# Designing a minibinder against a Helotiales DUF7907 protein

The target is a DUF7907 domain-containing protein from Helotiales.

Target sequence: MFFTLATAIAILGATSQAAPTSSPIFPPRSSAADFRLVANVTANDLTPSINDYVLTSYHTGAGQAFAVLVPNTSATSGRTFYTNGTAEDIRYRRSNILTDGGSPPFPFGVVINGDESVSINAGTGTAGVNLALFPDPISKLSAVGKAGFYACEKTLPAGPAVQIFTKAFEETTPVGCADVSLLAQCAESTGVEHPFAAVSGCYADVAGIDWSIYSA

Starting binder: SRIKELIEELKEYMKLAAEAEAEGVEDMFDYLEEQGYSPKEYLQLIKDLKKELKGMSAEEVLEEFKKYFSPEEMDFFEASGWADFIMRKN

Computed backbone of the complex, before any changes:
Amino acid sequence: MFFTLATAIAILGATSQAAPTSSPIFPPRSSAADFRLVANVTANDLTPSINDYVLTSYHTGAGQAFAVLVPNTSATSGRTFYTNGTAEDIRYRRSNILTDGGSPPFPFGVVINGDESVSINAGTGTAGVNLALFPDPISKLSAVGKAGFYACEKTLPAGPAVQIFTKAFEETTPVGCADVSLLAQCAESTGVEHPFAAVSGCYADVAGIDWSIYSA
Amino acid sequence: SRIKELIEELKEYMKLAAEAEAEGVEDMFDYLEEQGYSPKEYLQLIKDLKKELKGMSAEEVLEEFKKYFSPEEMDFFEASGWADFIMRKN
């Protein structure tokens, strides 16, 4: 009597290979007041890989920091950002990307420096550093007049870091640096009231999306 | 020309975006679908247009668009992030 042989095979074989068969035309998108910036490497990854790293501050002086990438090991890795601006500021790409610093909290803004390094400094940051909006289908960090972002390993005074830079449309990424998209991952509200904060499009799990299929 | 056709088609999406903003729409891609436009066709338009513009400098791209845009359309294109999006080669 071999009842268990046929039943066991049928039960085990039926459930083992369920996988998604297609991706949506656009990544599933939500919205939140606050977000993290998670890196997706688009070319020339570093060794070890910096894919799925998260943006944070590397302190350089009073009210000054470089923007750097660190491993994304928990929901609290990296800094939490928000979009600052009126509806008109956002429409015409004059808004800012801010993060709270200190206790009590005060604003630090994402700054594009003249040497194309990126900082996170006390104040309102560079106008025109925003999350991309329509016509761009992907909610990622962008800067007016810049082609994108890249990351380089640097030996800095407080230790080695993966530092973020931007580039002009005519420029190429330096050899040994990775091209990255800095994608908005929805974060829990910090509970801090920000008078001109806007709700931002973001993704629930940036690392869980296969970004190689999106090229717009 | 093919470039002209693609630029003229892009104007339709720019007009829809302006209308959506005036109505307070929160998600432009949902709005496009509600208006009967295909996200696949939009992405294909962007891909085809960027292919035709390949090899042009940012200045050359802006001059190409000036041939087919009114001054008002051109001001919006440059100020609203459309120009930057089109000029990004990746």
């Amino acid at each position: 009597m071999f009842f268990t042989l046929a039943t066991a095979i049928a039960i085990l074989g039926a459930t083992s290979q369920a996988a998604p068969t297609s991706s949506p035309i656009f990544p599933p998108r939500s919205s939140a007041a606050d977000f993290r910036l998670v890196a997706n490497v688009t070319a020339n990854d570093l060794t070890p890989s910096i894919n799925d790293y998260v943006l944070t501050s590397y302190h350089t002086g009073a009210g000054q920091a470089f923007a750097v990438l660190v491993p994304n090991t928990s929901a609290t890795s990296g800094r939490t950002f928000y979009t600052n601006g009126t509806a008109e500021d956002i429409r015409y790409r004059r808004s800012n990307i801010l993060t709270d610093g200190g206790s009590p909290p005060f604003p630090f803004g994402v700054v594009i420096n003249g040497d194309e390094s990126v900082s996170i400094n006390a104040g309102t940051g560079t106008a025109g550093v925003n999350l991309a909006l329509f016509p761009d289908p992907i909610s990622k960090l962008s800067a007016v007049g810049k082609a994108g972002f890249y990351a380089c390993e640097k030996t800095l005074p407080a230790g080695p870091a993966v530092q973020i830079f931007t580039k002009a449309f005519e420029e190429t990424t330096p050899v040994g640096c990775a091209d990255v998209s800095l994608l908005a991952q929805c974060a829990e509200s910090t509970g801090v009231e920000h008078p001109f904060a806007a709700v931002s499009g973001c993704y629930a799990d940036v690392a869980g999306i296969d970004w190689s299929i999106y090229s717009a | 020309s093919r470039i002209k056709e693609l630029i003229e088609e892009l104007k339709e999406y720019m007009k829809l975006a302006a209308e959506a903003e005036a109505e307070g729409v929160e998600d432009m891609f949902d709005y496009l679908e509600e208006q009967g436009y295909s996200p696949k066709e939009y992405l294909q338009l962007i891909k085809d247009l960027k292919k035709e513009l390949k090899g042009m400098s940012a200045e050359e791209v802006l001059e190409e668009f000036k041939k087919y845009f009114s001054p008002e359309e051109m001001d919006f294109f440059e100020a609203s992030g459309w120009a930057d999006f089109i000029m990004r080669k990746n």

Every structure and effect described here comes from a computer prediction of the complex, and none is measured.

## Design 1: Met28Val

With Met28Val, the binder is predicted to bind better. Both side chains, on helix 2, rest against the target's Phe134, but the pose shifts and the binder's Ala58 gains a backbone hydrogen bond to target Glu170. The shorter valine may let the binder settle more favorably while keeping a hydrophobic contact. This design becomes the parent sequence, the basis for further swaps.

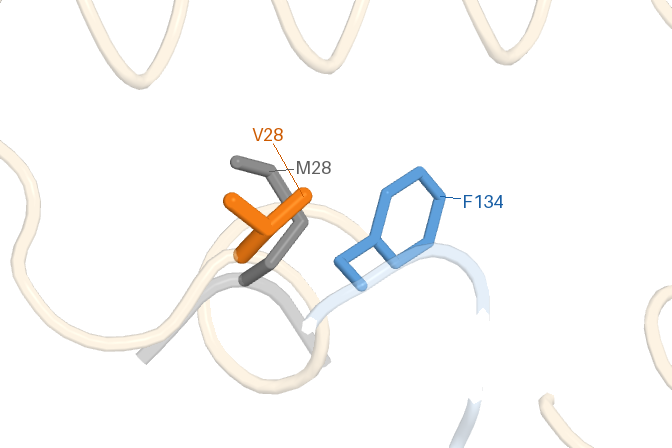
Met28Val beside target Phe134, with the old binder laid onto the new pose, the old side chain gray, the new one orange and target residues blue. Each close-up shows one of several predicted models, with close polar atoms joined by dashes; the text counts only contacts that most of the models share.

## Design 2: Ser80Lys + Met87Leu

The modelled interface improves with Ser80Lys + Met87Leu. On helix 5, lysine keeps serine's backbone hydrogen bond to target Arg93 and adds packing against target Arg91 and Tyr92, although its positive charge lies near that of Arg91. On helix 6, leucine takes over methionine's contact with target Phe169. The pose shifts again. The extra packing may outweigh the repulsion, but this design alone cannot separate the two swaps. Both enter the parent sequence.

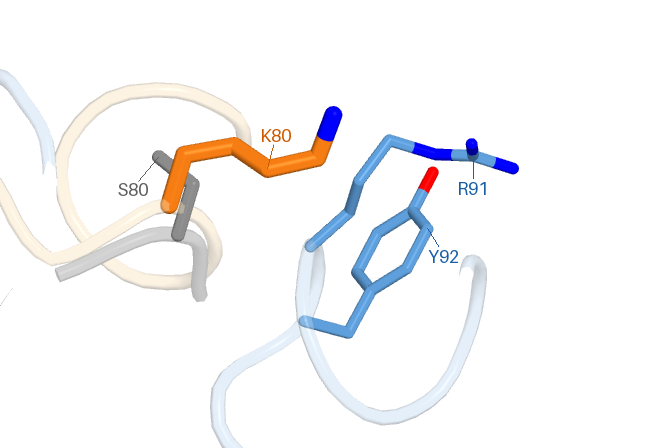
Ser80Lys with target Arg91 and Tyr92.

## Design 3: Leu87Arg

Leu87Arg is expected to give a weaker binder. Arginine still lies against target Phe169, but the pose moves, and binder residues Glu21, Leu32 and Leu43 lose their packing with target Arg91, Phe134 and Phe26, respectively. New contacts, including a salt bridge from binder Asp84 to target Arg93, apparently do not compensate. An uncharged, hydrophobic side chain probably suits this aromatic neighbor better, and Leu87 stays.

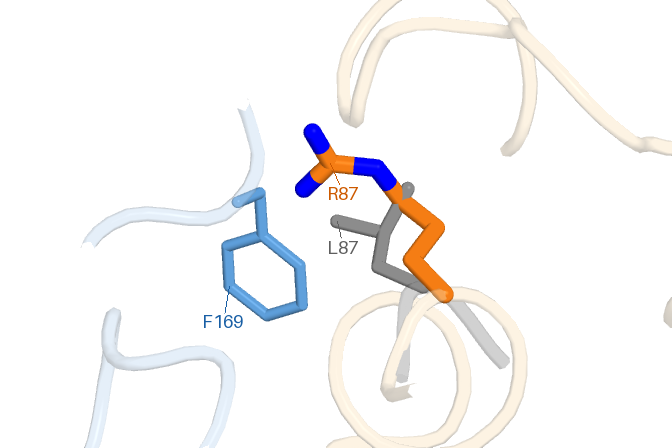
Leu87Arg next to target Phe169.

## Design 4: Ala79Gly + Phe85Tyr

Under Ala79Gly + Phe85Tyr, the modelled interface deteriorates. Alanine on helix 5 sits against target Tyr92, whereas glycine only grazes that region and may also loosen the helix. Tyrosine on helix 6 covers target Pro135, Asp136 and Pro137, as phenylalanine does. Some contacts appear elsewhere, but binder Lys80 loses its hydrogen bond to target Arg93, and binder Arg88 loses those to the target backbone at Ala143 and Lys146. Either swap could be responsible, and neither is kept.

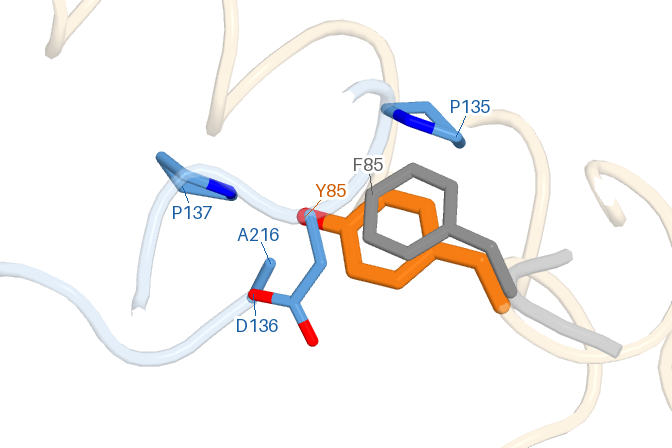
Phe85Tyr with target Pro135, Asp136, Pro137 and Ala216.

## Design 5: Tyr42Asp

The Tyr42Asp design is predicted to bind worse. From helix 3, tyrosine presses against target Phe134 and Pro135 and forms a hydrogen bond to the Pro135 backbone. Aspartate makes no lasting contact, probably because it is too short and too polar for this hydrophobic patch. Binder Tyr13 newly meets target Phe134, which is evidently no substitute. The parent sequence retains Tyr42.

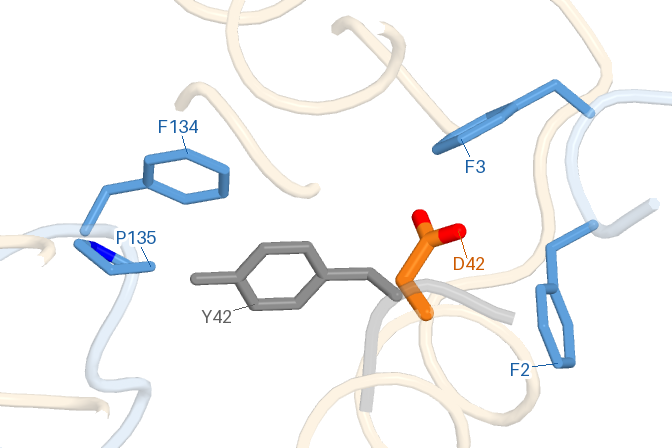
Tyr42Asp with target Phe2, Phe3, Phe134 and Pro135.

## Design 6: Ala17Gln

Ala17Gln is expected to make a stronger binder. Like alanine, glutamine on helix 1 contacts target Phe134, and its greater length may give a closer fit. Meanwhile, binder Glu21 gains a backbone hydrogen bond to target Arg91, and binder Lys80 no longer sits against that arginine. Separating the two positive charges plausibly contributes. Gln17 joins the parent sequence.

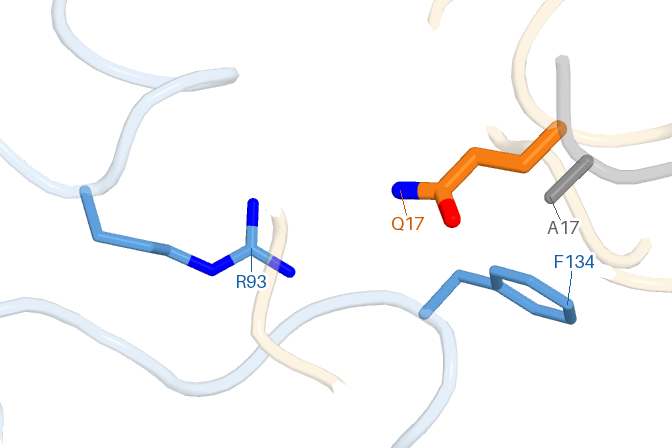
Ala17Gln with target Arg93 and Phe134.

## Design 7: Glu34Leu

Predicted binding is about the same with Glu34Leu. Neither side chain at this helix 2 position holds a contact with the target, so the added hydrophobic surface seems to have no partner. The swap is not carried forward.

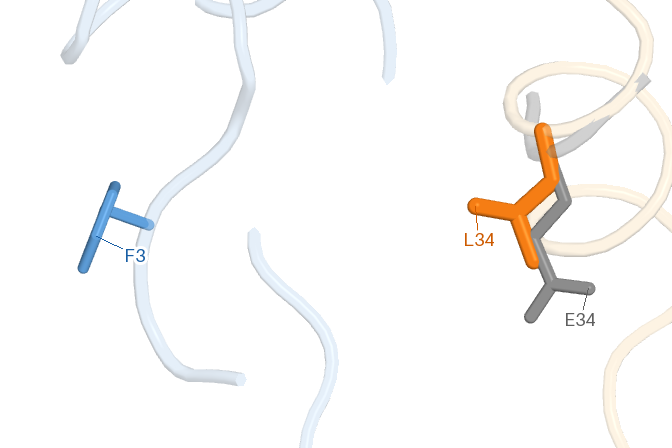
Glu34Leu shown with target Phe3.

## Design 8: Ser57Asn

Ser57Asn leaves the modelled interface essentially unchanged. Serine and asparagine are both small and polar, and from this binder loop each only brushes target Glu170. The parent sequence keeps Ser57.

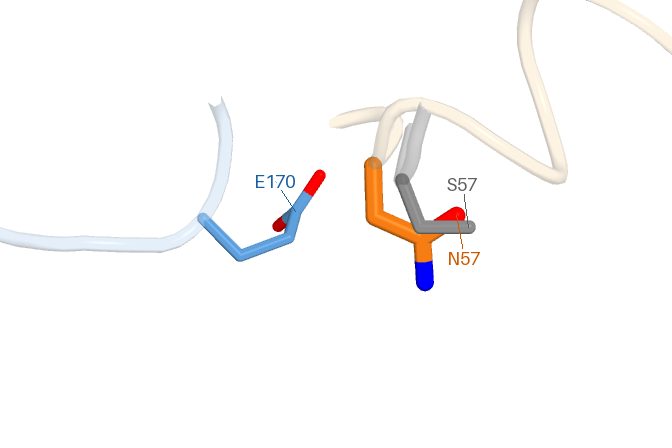
Ser57Asn near target Glu170.

## Design 9: Glu21Asn

After Glu21Asn, the design is predicted to bind worse. Asparagine on helix 1 still touches target Arg91 but lacks the backbone hydrogen bond to it. Farther away, binder Ala58 loses its hydrogen bond to target Glu170, and binder Arg88 trades its bonds to the target backbone for a salt bridge with target Asp136. Glutamate's length and negative charge may help position the binder beside Arg91, so that its removal disturbs distant contacts. Glu21 remains.

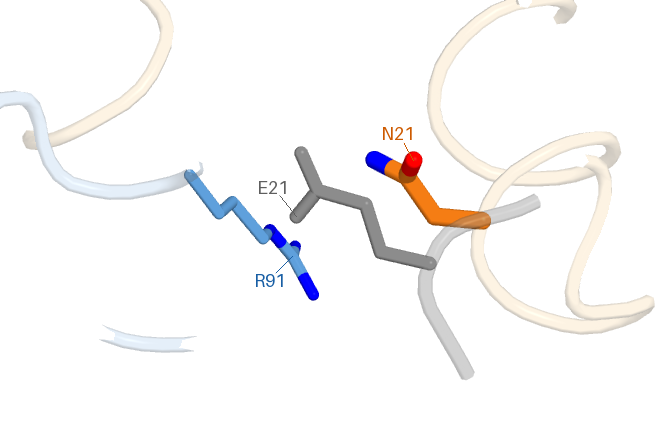
Glu21Asn beside target Arg91.

## Design 10: Tyr37Gly

The Tyr37Gly design is expected to bind about as well as the parent sequence. This loop position has no stable target contact before or after, which may explain why it can spare a whole aromatic ring. Binder Leu32 loses its contact with target Phe134 at no evident cost. The swap is set aside.

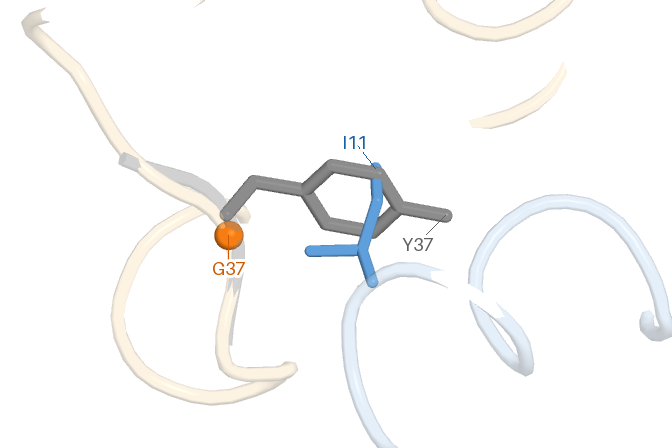
Tyr37Gly and target Ile11, with the old binder laid onto the new pose.

## Design 11: Val28Phe + Trp82Tyr

A weaker binder is expected from Val28Phe + Trp82Tyr. Binder position 28 still meets target Phe134, and position 82, on helix 6, still meets target Phe134 and Pro135. The binder even gains contacts, including backbone hydrogen bonds from Glu78 and Ala79 to target Arg93, so the contacts do not explain the result. A poorer fit around Phe134 is possible, but neither swap can be singled out. Both are dropped.

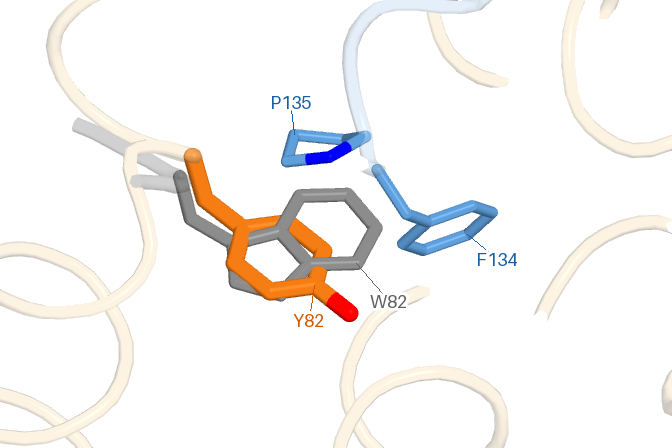
Trp82Tyr with target Phe134 and Pro135.

## Design 12: Trp82Met

The modelled interface deteriorates with Trp82Met. Tryptophan spans target Phe134 and Pro135, while methionine reaches only Pro135. Hydrophobic character alone thus seems insufficient here, since a thin, flexible chain covers less of the patch than a broad, rigid ring system. Trp82 stays in the parent sequence.

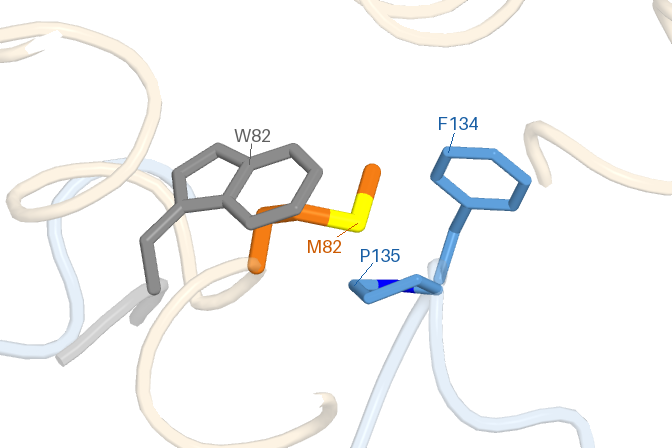
Trp82Met with target Phe134 and Pro135.

## Design 13: Leu32Ile

Leu32Ile makes little difference to predicted binding. The two isomers are similar in size and hydrophobicity, and each leans on target Phe134 from helix 2. Where the side chain branches appears unimportant here, and Leu32 is retained.

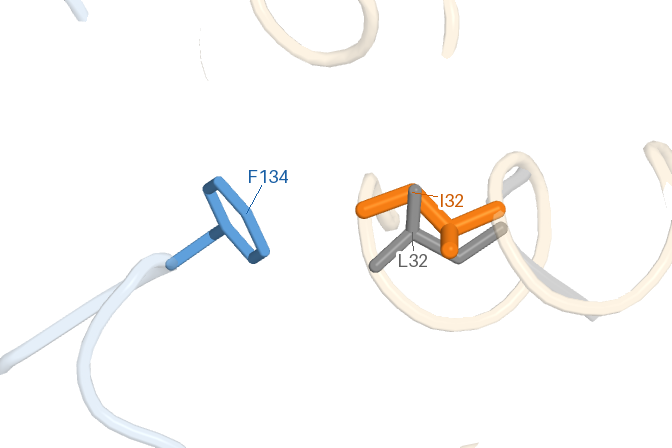
Leu32Ile beside target Phe134, with the old binder laid onto the new pose.

## Design 14: Leu87Met

With Leu87Met, which restores the starting residue, the modelled interface holds steady. Either hydrophobic side chain lies against target Phe169. This suggests that Ser80Lys supplies most of the gain in design 2, although the comparison now includes Gln17. The parent sequence keeps Leu87.

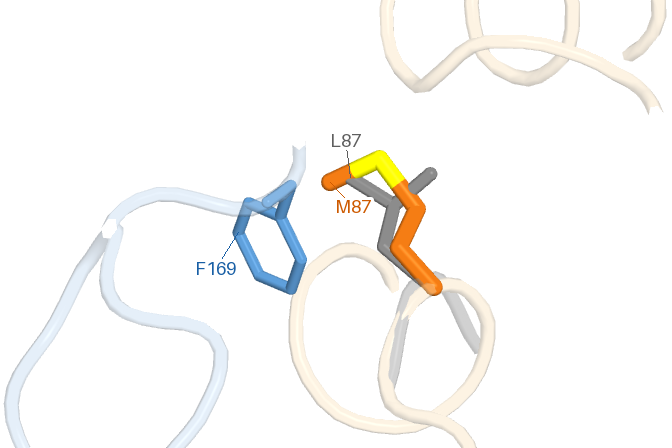
Leu87Met next to target Phe169.

## Design 15: Asn90Lys

The Asn90Lys design is predicted to bind much like the parent sequence. At the binder's C-terminus, asparagine makes only glancing contact with target Lys140 and Ala216, and lysine merely skims target Thr42. Neither seems engaged enough to matter, and the swap is not adopted.

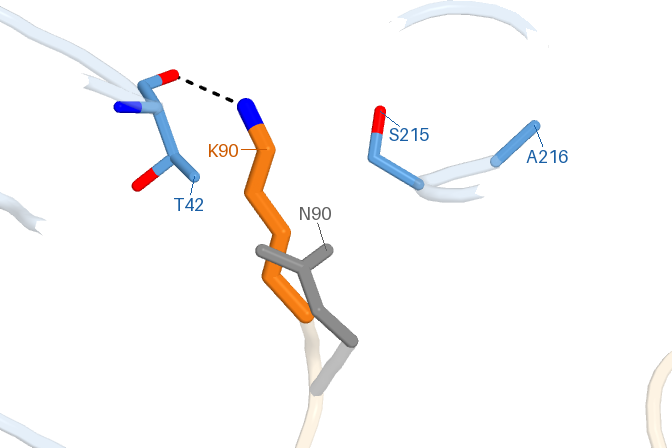
Asn90Lys with target Thr42, Ser215 and Ala216.

## The final design

The best design carries Ala17Gln + Met28Val + Ser80Lys + Met87Leu and is predicted to bind far better than the starting binder, with a confidently modelled interface.

Final sequence: SRIKELIEELKEYMKLQAEAEAEGVEDVFDYLEEQGYSPKEYLQLIKDLKKELKGMSAEEVLEEFKKYFSPEEMDFFEAKGWADFILRKN

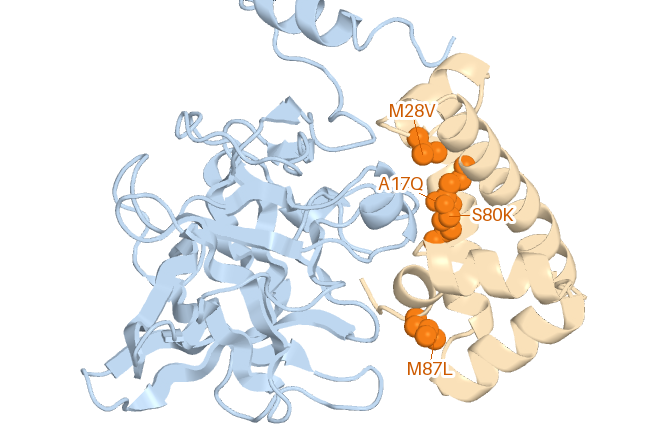
The whole final complex, with the target pale blue, the binder pale orange and the side chains that differ from the start as orange spheres.

## What this target wants from a binder

The predictions favor a largely hydrophobic cradle around the target loop from Phe134 to Pro137. Binder Tyr42 and Trp82 have the clearest support, as each lays an aromatic ring against this loop and fares better than its nonaromatic replacement. Phe29 and Phe85 extend that binder surface. Beside target Phe134, the preferred binder residues are glutamine at 17, compact valine at 28, and leucine or isoleucine at 32.

Around this core, the models favor binder Glu21 and probably Lys80 against the target stretch from Arg91 to Arg93, and leucine or methionine at binder position 87 against target Phe169. Binder Arg88 hydrogen-bonds to the target backbone, while binder Pro39 and Leu43 cover target Ile25 and Phe26, although no swap tests these positions.

The predictions argue against aspartate at 42, methionine at 82, arginine at 87 and asparagine at 21, and against the pairs Ala79Gly + Phe85Tyr and Val28Phe + Trp82Tyr. The swaps at binder positions 34, 37, 57 and 90, which scarcely engage the target, offer no predicted gain.